How does a binder take hold of a surface where greasy side chains sit right beside charges and exposed backbone? That was the problem posed by this patch of helices and loops on a bacterial ribosomal-protein-alanine N-acetyltransferase, and our binder was a nanobody. Every structure and every change in binding here was computed by a model, not measured.

The target sequence was: MKIIRKNPENLAPPIGSYAHLSIIPRDAEILVLSGQVGNDLEGNFPTNIEAQLRNALDNVLRNLASEGVSVEGIVKINIWMTELIDRAAFVTIWNEFHGGNPPSTTLAYVTALVQPAVKVEVEAWAAR

The nanobody began as: EVQLVESGGGLVQAGGSLRLSCVASGIDIANSIMAWYRQPPGNERDWVATILLRVIIYADSVKGRFTVSRDNAKNTLYLQMNSLEPEDTATYYCWDQDNEIWGQGTLVTVSS

Predicted complex (target, then binder):
Amino acid sequence: MKIIRKNPENLAPPIGSYAHLSIIPRDAEILVLSGQVGNDLEGNFPTNIEAQLRNALDNVLRNLASEGVSVEGIVKINIWMTELIDRAAFVTIWNEFHGGNPPSTTLAYVTALVQPAVKVEVEAWAAR
Amino acid sequence: EVQLVESGGGLVQAGGSLRLSCVASGIDIANSIMAWYRQPPGNERDWVATILLRVIIYADSVKGRFTVSRDNAKNTLYLQMNSLEPEDTATYYCWDQDNEIWGQGTLVTVSS
């Protein structure tokens, strides 16, 4: 099973590391993850937003690993942040996560998440 | 061609430790979803642990005693087994999920 990621030629190239379009095969099983916040396994939130982003992405990976799905099975990622993040740090963390084949992605800065300590939330859809 | 070769099995006393290796060729394990399984004598293969990028998940029966690690430069997956019990006696296999490839296995025997 393979998700097809495309950058159609009738669009300008992506301005960052993402695919314009992802196609789920007709017979794929869809995995829908609740938004993952930046807590560690003990439920604590680091004060640093880069650490929260790493934790949130790791929590996505824990969900995927529990079902035997690799990052290549990701269809869509939404990243919600309440503070600006250092661009170089984001690029590093994000490239390590997708390994050079980025999924379709939305990144947005929002006023607030569920509580003040929560600075990052990552929502993922996958298929297998 | 993708190949996985396990090593490091042997006979060990209860309470002892072993470190298993799985050397991969034909794939880059850094971005692969990989797992350890074990097959006790006369039984089916049981899941032990899965690694995906930065995260590792473990079966309840080995949590706290077994540790998975990866050396990307050597393209090698490791299983550190501590506090071994006779019930850990099995042939241990590494598994590449994306290519659906098993290694040949390495036998671990834990004596009383």

Numbering ran sequentially along each chain, with no antibody scheme. A script chose the edits, and each candidate was compared with the parent sequence, meaning the best design up to that point.

We began with L53I in CDR2, where the binder's Leu53 rested against the target's Leu61 and Phe97. Per the model, the edit probably impaired recognition of the target severely, and no reliable pose emerged. Isoleucine has the same atoms as leucine but branches closer to the backbone, so shape presumably mattered here as well as greasiness.

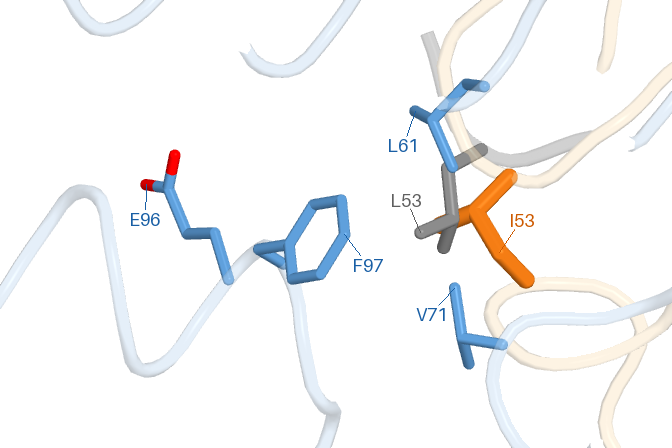
L53I laid onto the parent's pose, with the old side chain gray, the new one orange, and target residues including Leu61 and Phe97 blue. These views use one predicted model apiece and draw its polar contacts as dashes; some don't hold up in repeat predictions, and the text doesn't count them.

L52I made the same swap next door, where the binder's Leu52 touched the target's Leu61, Ala65 and Ser70. As a result of this edit, predicted affinity was lost. The model could not place the candidate with confidence, but the shifted branch may have fitted poorly against the helix.

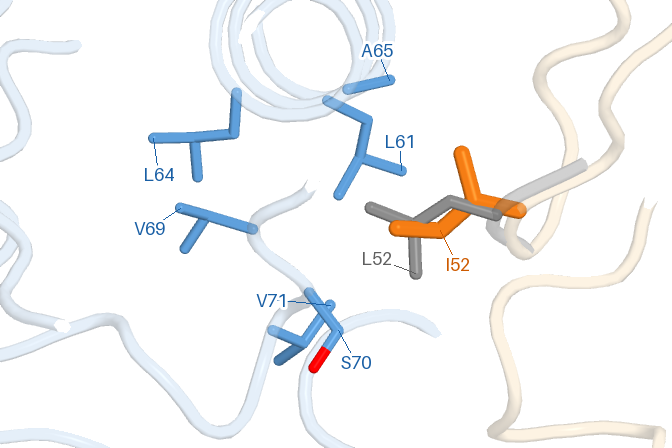
L52I near the target's Leu61, Ala65 and Ser70.

L52I+R54Y replaced that leucine along with the binder's Arg54, which formed a salt bridge with the target's Asp58 while lying near the target's own Arg54. This variant was thought to leave the nanobody far less able to bind. It had no dependable pose, and since it fared worse than L52I alone, losing the arginine probably added to the damage.

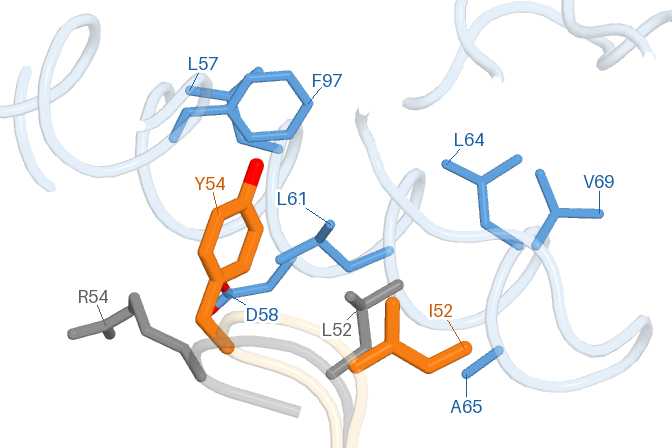
L52I+R54Y laid onto the parent's pose, by the target's Asp58, Leu61 and Ala65.

N31H took us to CDR1, where the binder's Asn31 only grazed the target's Gly99. Our model estimated that the edit boosted binding, and it entered the parent sequence. His31 lay against Gly99 and hydrogen-bonded to the backbone of the target's Glu96. Elsewhere, the two Arg54 side chains came into contact, and the binder's Ile57 slipped off the target's Ala65. The imidazole ring probably reached backbone that the smaller amide could not.

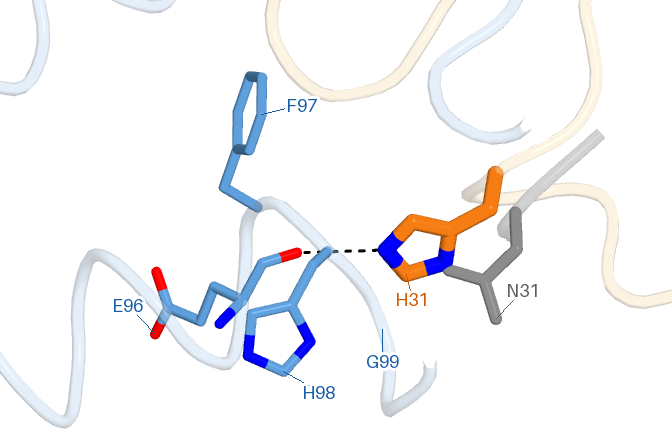
N31H beside the target's Glu96, Phe97, His98 and Gly99.

I33L+L52K changed the binder's Ile33, which covered the target's Gly68, Val69 and Ser70, and its Leu52, then touching the target's Leu61 and Ser70. With both introduced, what we got was a steep decline in predicted binding, and no trustworthy pose. Burying a lysine charge against Leu61 could have been costly, though this candidate alone could not separate the edits.

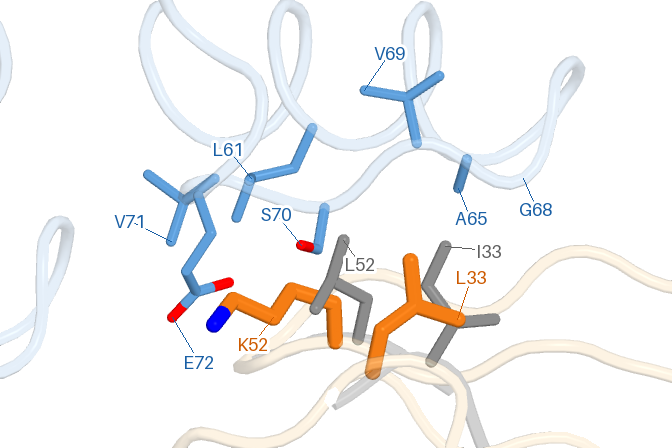
I33L+L52K with the target's Leu61, Gly68, Val69 and Ser70.

I33E+R54T put an acid in place of the binder's Ile33 on that same loop, and threonine in place of the arginine paired with the target's Asp58. Per the model, the pair probably lowered affinity sharply. No convincing complex formed. A charge at a packing position, the missing salt bridge, or both could have been responsible.

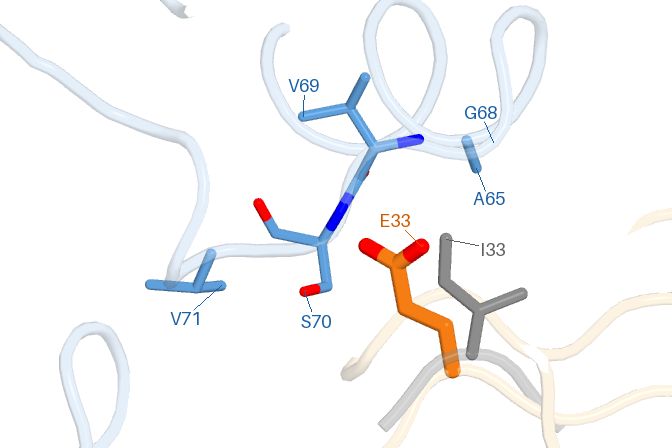
I33E laid onto the parent's pose, near the target's Gly68, Val69 and Ser70.

Then came I33L alone, again replacing the isoleucine that lay on the target's Gly68, Val69 and Ser70. Per the model, it probably enhanced recognition, and it was carried forward with N31H. Leu33 kept those contacts and also reached the target's Ala65, plausibly because its branch sits farther from the backbone. That pointed to lysine as the likely trouble in I33L+L52K.

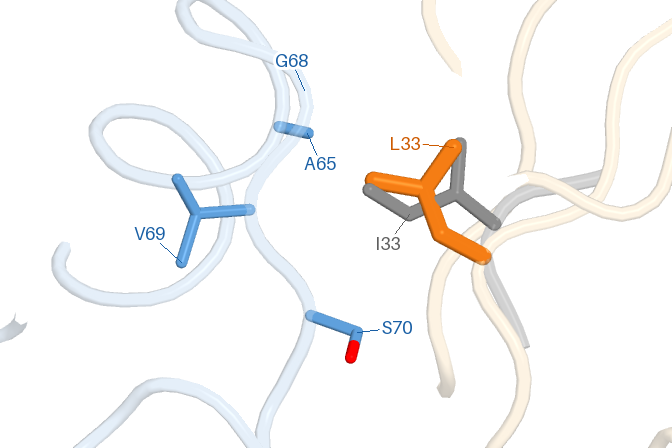
I33L against the target's Ala65, Gly68, Val69 and Ser70.

V55N altered the binder's Val55, a CDR2 residue nestled among the target's Asp58, Leu61 and Arg62. As a result, a great deal of predicted affinity was lost, and the pose became uncertain. Even charged residues have nonpolar stems. Valine probably packed on those and on the leucine, where an amide would have shed water for little return.

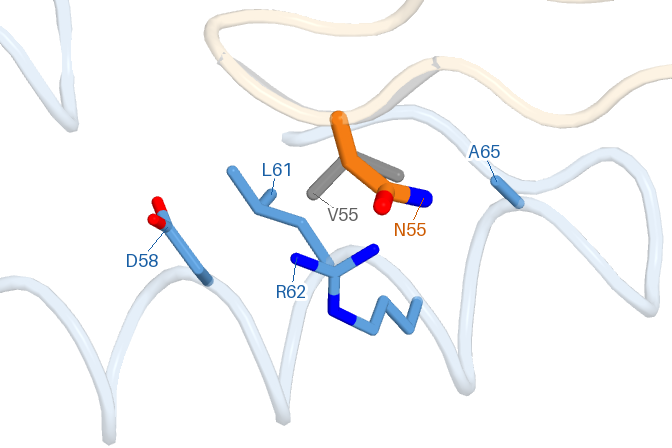
V55N laid onto the parent's pose, among the target's Asp58, Leu61 and Arg62.

R54Y, by itself, removed the binder arginine that touched the target's Arg54 and paired with its Asp58. The variant was predicted to leave the nanobody much less able to bind. Tyr54 instead leaned on the target's Glu96 and hydrogen-bonded to it. Apparently that was no substitute for the salt bridge, even with the like charges no longer side by side.

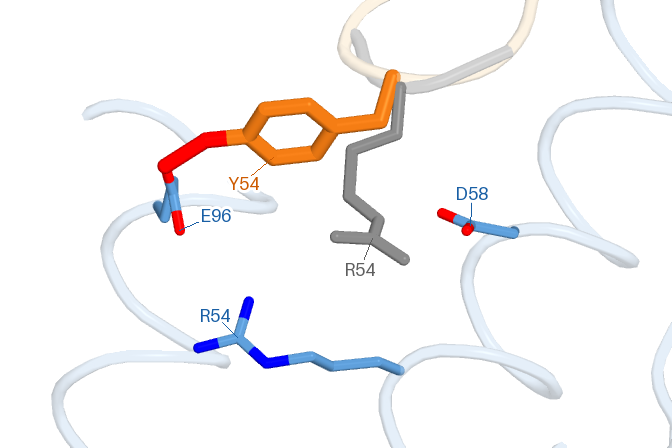
R54Y with the target's Arg54, Asp58 and Glu96.

L33F placed a ring where the binder's Leu33 met the target's Ala65, Gly68, Val69 and Ser70. Our model estimated that it diminished binding. Phe33 touched the same residues, but the binder's His31 lost a hydrogen bond that it had by then formed with the backbone of the target's Gly99. The extra bulk may have nudged CDR1 out of position.

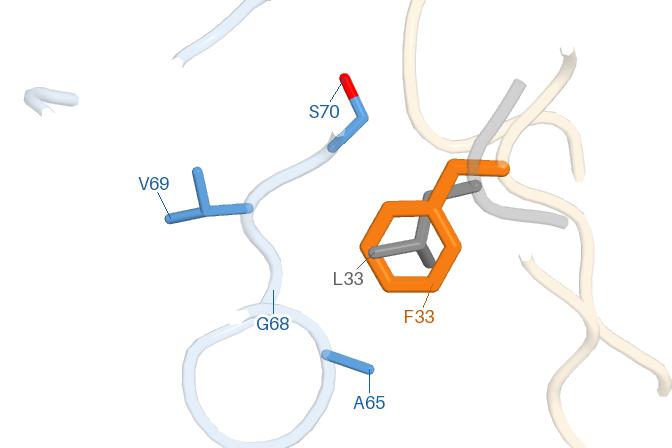
L33F beside the target's Ala65, Gly68, Val69 and Ser70.

L52Y brought a ring to the binder's Leu52 position, facing the target's Leu61, Ala65 and Ser70. What we got on introducing it was a decline in modelled binding. Tyr52 traded Ala65 for the target's Val71, hydrogen-bonding to its backbone, and the binder's Gln97 met the target's Gly68. Meanwhile the binder's His31 lost its hold on the target's Glu96 and Gly99. The local gains seemed to come at a greater cost elsewhere.

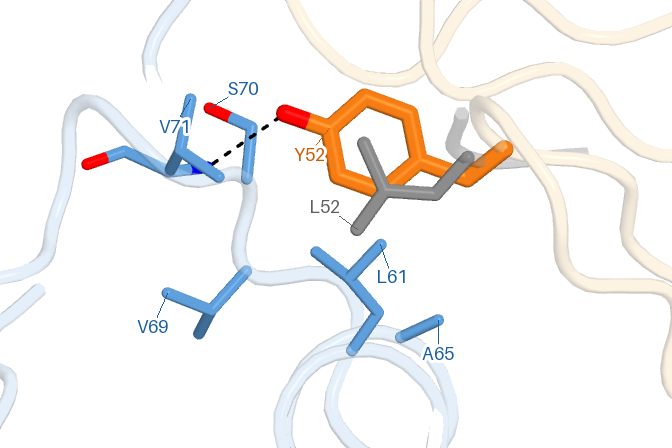
L52Y near the target's Leu61, Ser70 and Val71.

L52V+R54I put beta-branched residues in place of the binder's leucine on the target's Leu61, Ala65 and Ser70, and its arginine on the target's Asp58. Per the model, this probably lowered affinity greatly. No pose was reliable, and although both edits echoed earlier losses at these positions, their shares could not be separated.

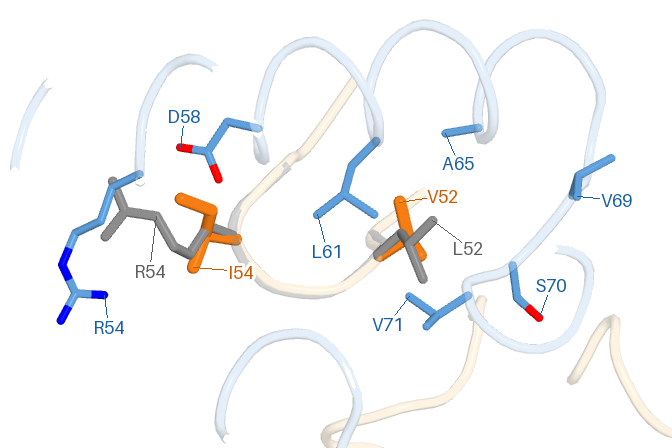
L52V+R54I laid onto the parent's pose, by the target's Asp58, Leu61 and Ala65.

V55D set a carboxylate where the binder's Val55 contacted the target's Asp58, Leu61 and Arg62. Per the model, it probably impaired recognition badly, leaving no well-defined complex. Any attraction to Arg62 was presumably outweighed by repulsion from Asp58 and, as with asparagine, the loss of nonpolar packing.

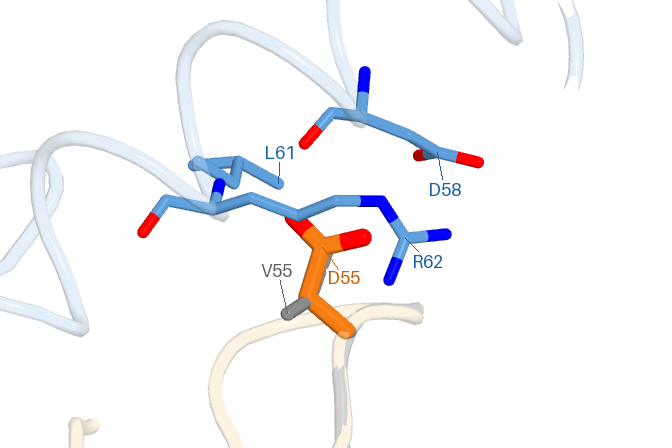
V55D laid onto the parent's pose, among the target's Asp58, Leu61 and Arg62.

L52P+V55S changed the binder's Leu52 and Val55, which shared the target's Leu61 as a partner. As a result, much of the computed affinity was lost, and the model settled on no clear pose. Proline may have distorted CDR2, and serine offered little greasy surface, but neither was tested alone.

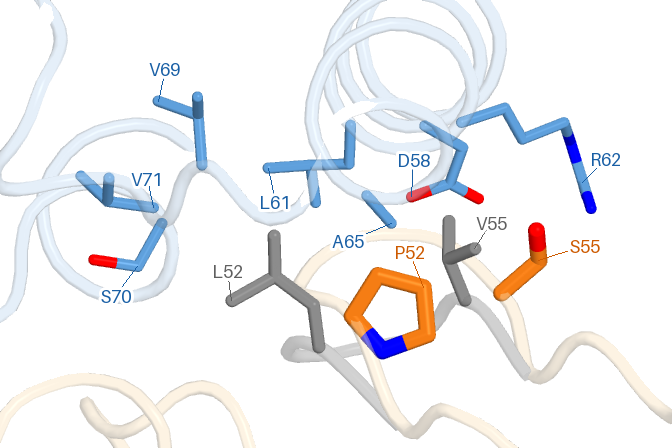
L52P+V55S laid onto the parent's pose, near the target's Leu61, Arg62 and Ala65.

L52F put phenylalanine where the binder's Leu52 met the target's Leu61, Ala65 and Ser70. This variant was expected to leave the nanobody far less able to bind. Like tyrosine, Phe52 exchanged Ala65 for the target's Val71. The binder's Gln97 gained packing and a backbone hydrogen bond at the target's Gly68, but its His31 lost the hydrogen bonds to the target's backbone. A ring again seemed to shift the binder, this time without tyrosine's hydroxyl to compensate in part.

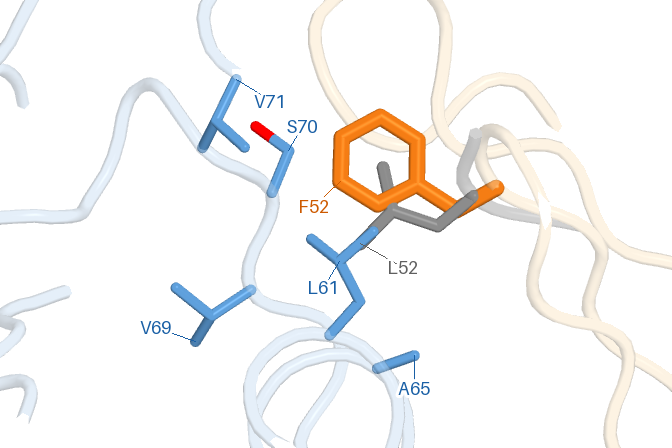
L52F with the target's Leu61, Ser70 and Val71.

A30S+I56E changed the binder's Ala30 in CDR1 and Ile56 in CDR2, neither of which touched the target consistently. Our model estimated that the pair boosted binding, and both joined the parent sequence. Ser30 still made no lasting contact, and Glu56 merely brushed the target's Arg62. Charge attraction may have helped, but the contacts did not explain the gain, and neither edit could take the credit alone.

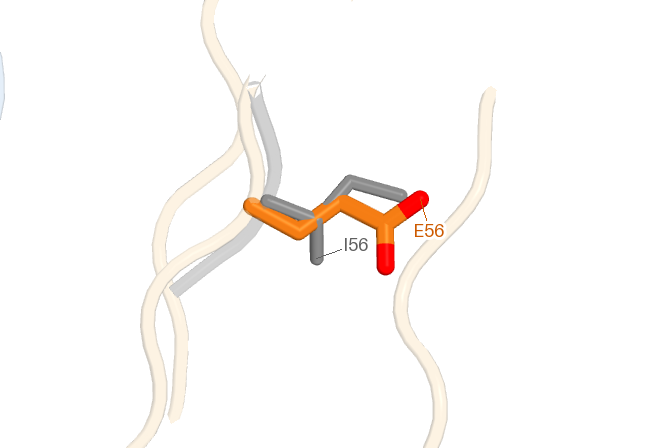
I56E, with no target residue near enough to be drawn.

H31Y+I57G replaced the binder's His31, hydrogen-bonded to the target's backbone at Glu96 and Gly99, and its Ile57, by then back on the target's Ala65. Introducing them gave us a decline in predicted binding. Tyr31 kept the Glu96 bond and lay against the target's His98 and Gly99, but lacked the Gly99 bond, while Gly57 held no regular contact. The binder's Leu33 also left the target's Ser70, and its Leu53 left the target's Val71. Either edit could have loosened the fit.

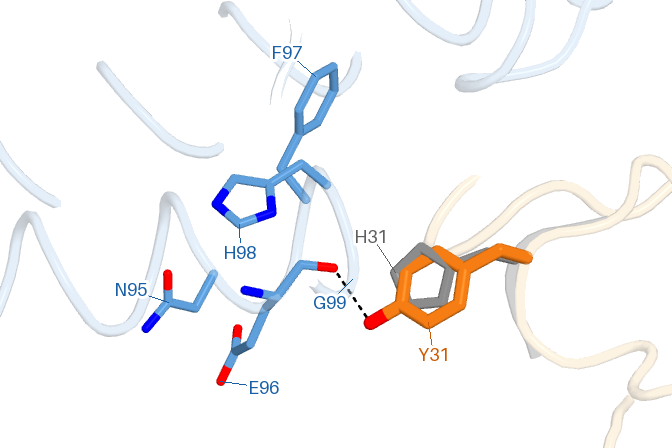
H31Y beside the target's Glu96, His98 and Gly99.

The best design overall therefore carried A30S+N31H+I33L+I56E. It was predicted to bind far better than the starting nanobody, with moderate confidence in the modelled interface.

Its sequence was: EVQLVESGGGLVQAGGSLRLSCVASGIDISHSLMAWYRQPPGNERDWVATILLRVEIYADSVKGRFTVSRDNAKNTLYLQMNSLEPEDTATYYCWDQDNEIWGQGTLVTVSS

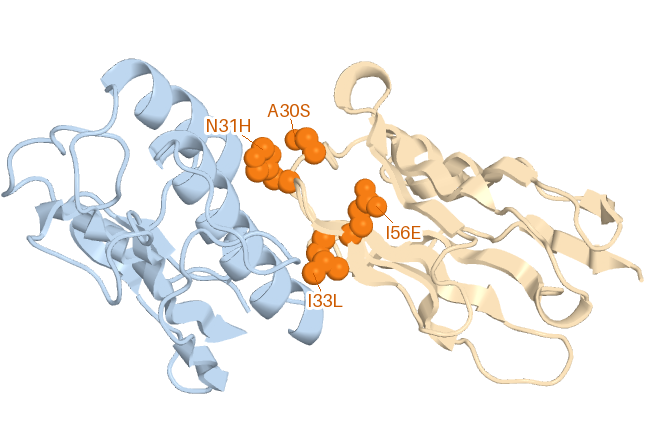
The whole final complex, with the target pale blue, the binder pale orange, and the side chains changed by A30S+N31H+I33L+I56E as orange spheres.

So what did this target want? The predictions favored an aliphatic CDR2 cluster around the target's Leu61, with leucines at binder positions 52 and 53 and valine at 55, flanked by arginine at 54 to pair with the target's Asp58. In CDR1 they favored histidine at 31 to reach the target's backbone at Glu96 and Gly99, and leucine at 33 to span its Ala65 and the adjoining loop. The binder's Ser30 and Glu56 were favored as a pair. Its Ile57 on the target's Ala65, and its CDR3 Asp98 hydrogen-bonded to the target's Ser70, completed the interface, though neither was tested alone.

The predictions argued against isoleucine at binder positions 52 or 53, aromatic rings at 33 or 52, polar or acidic side chains at 55, and giving up the salt bridge at 54. Above all, they favored side chains that fitted their own spot without disturbing contacts elsewhere.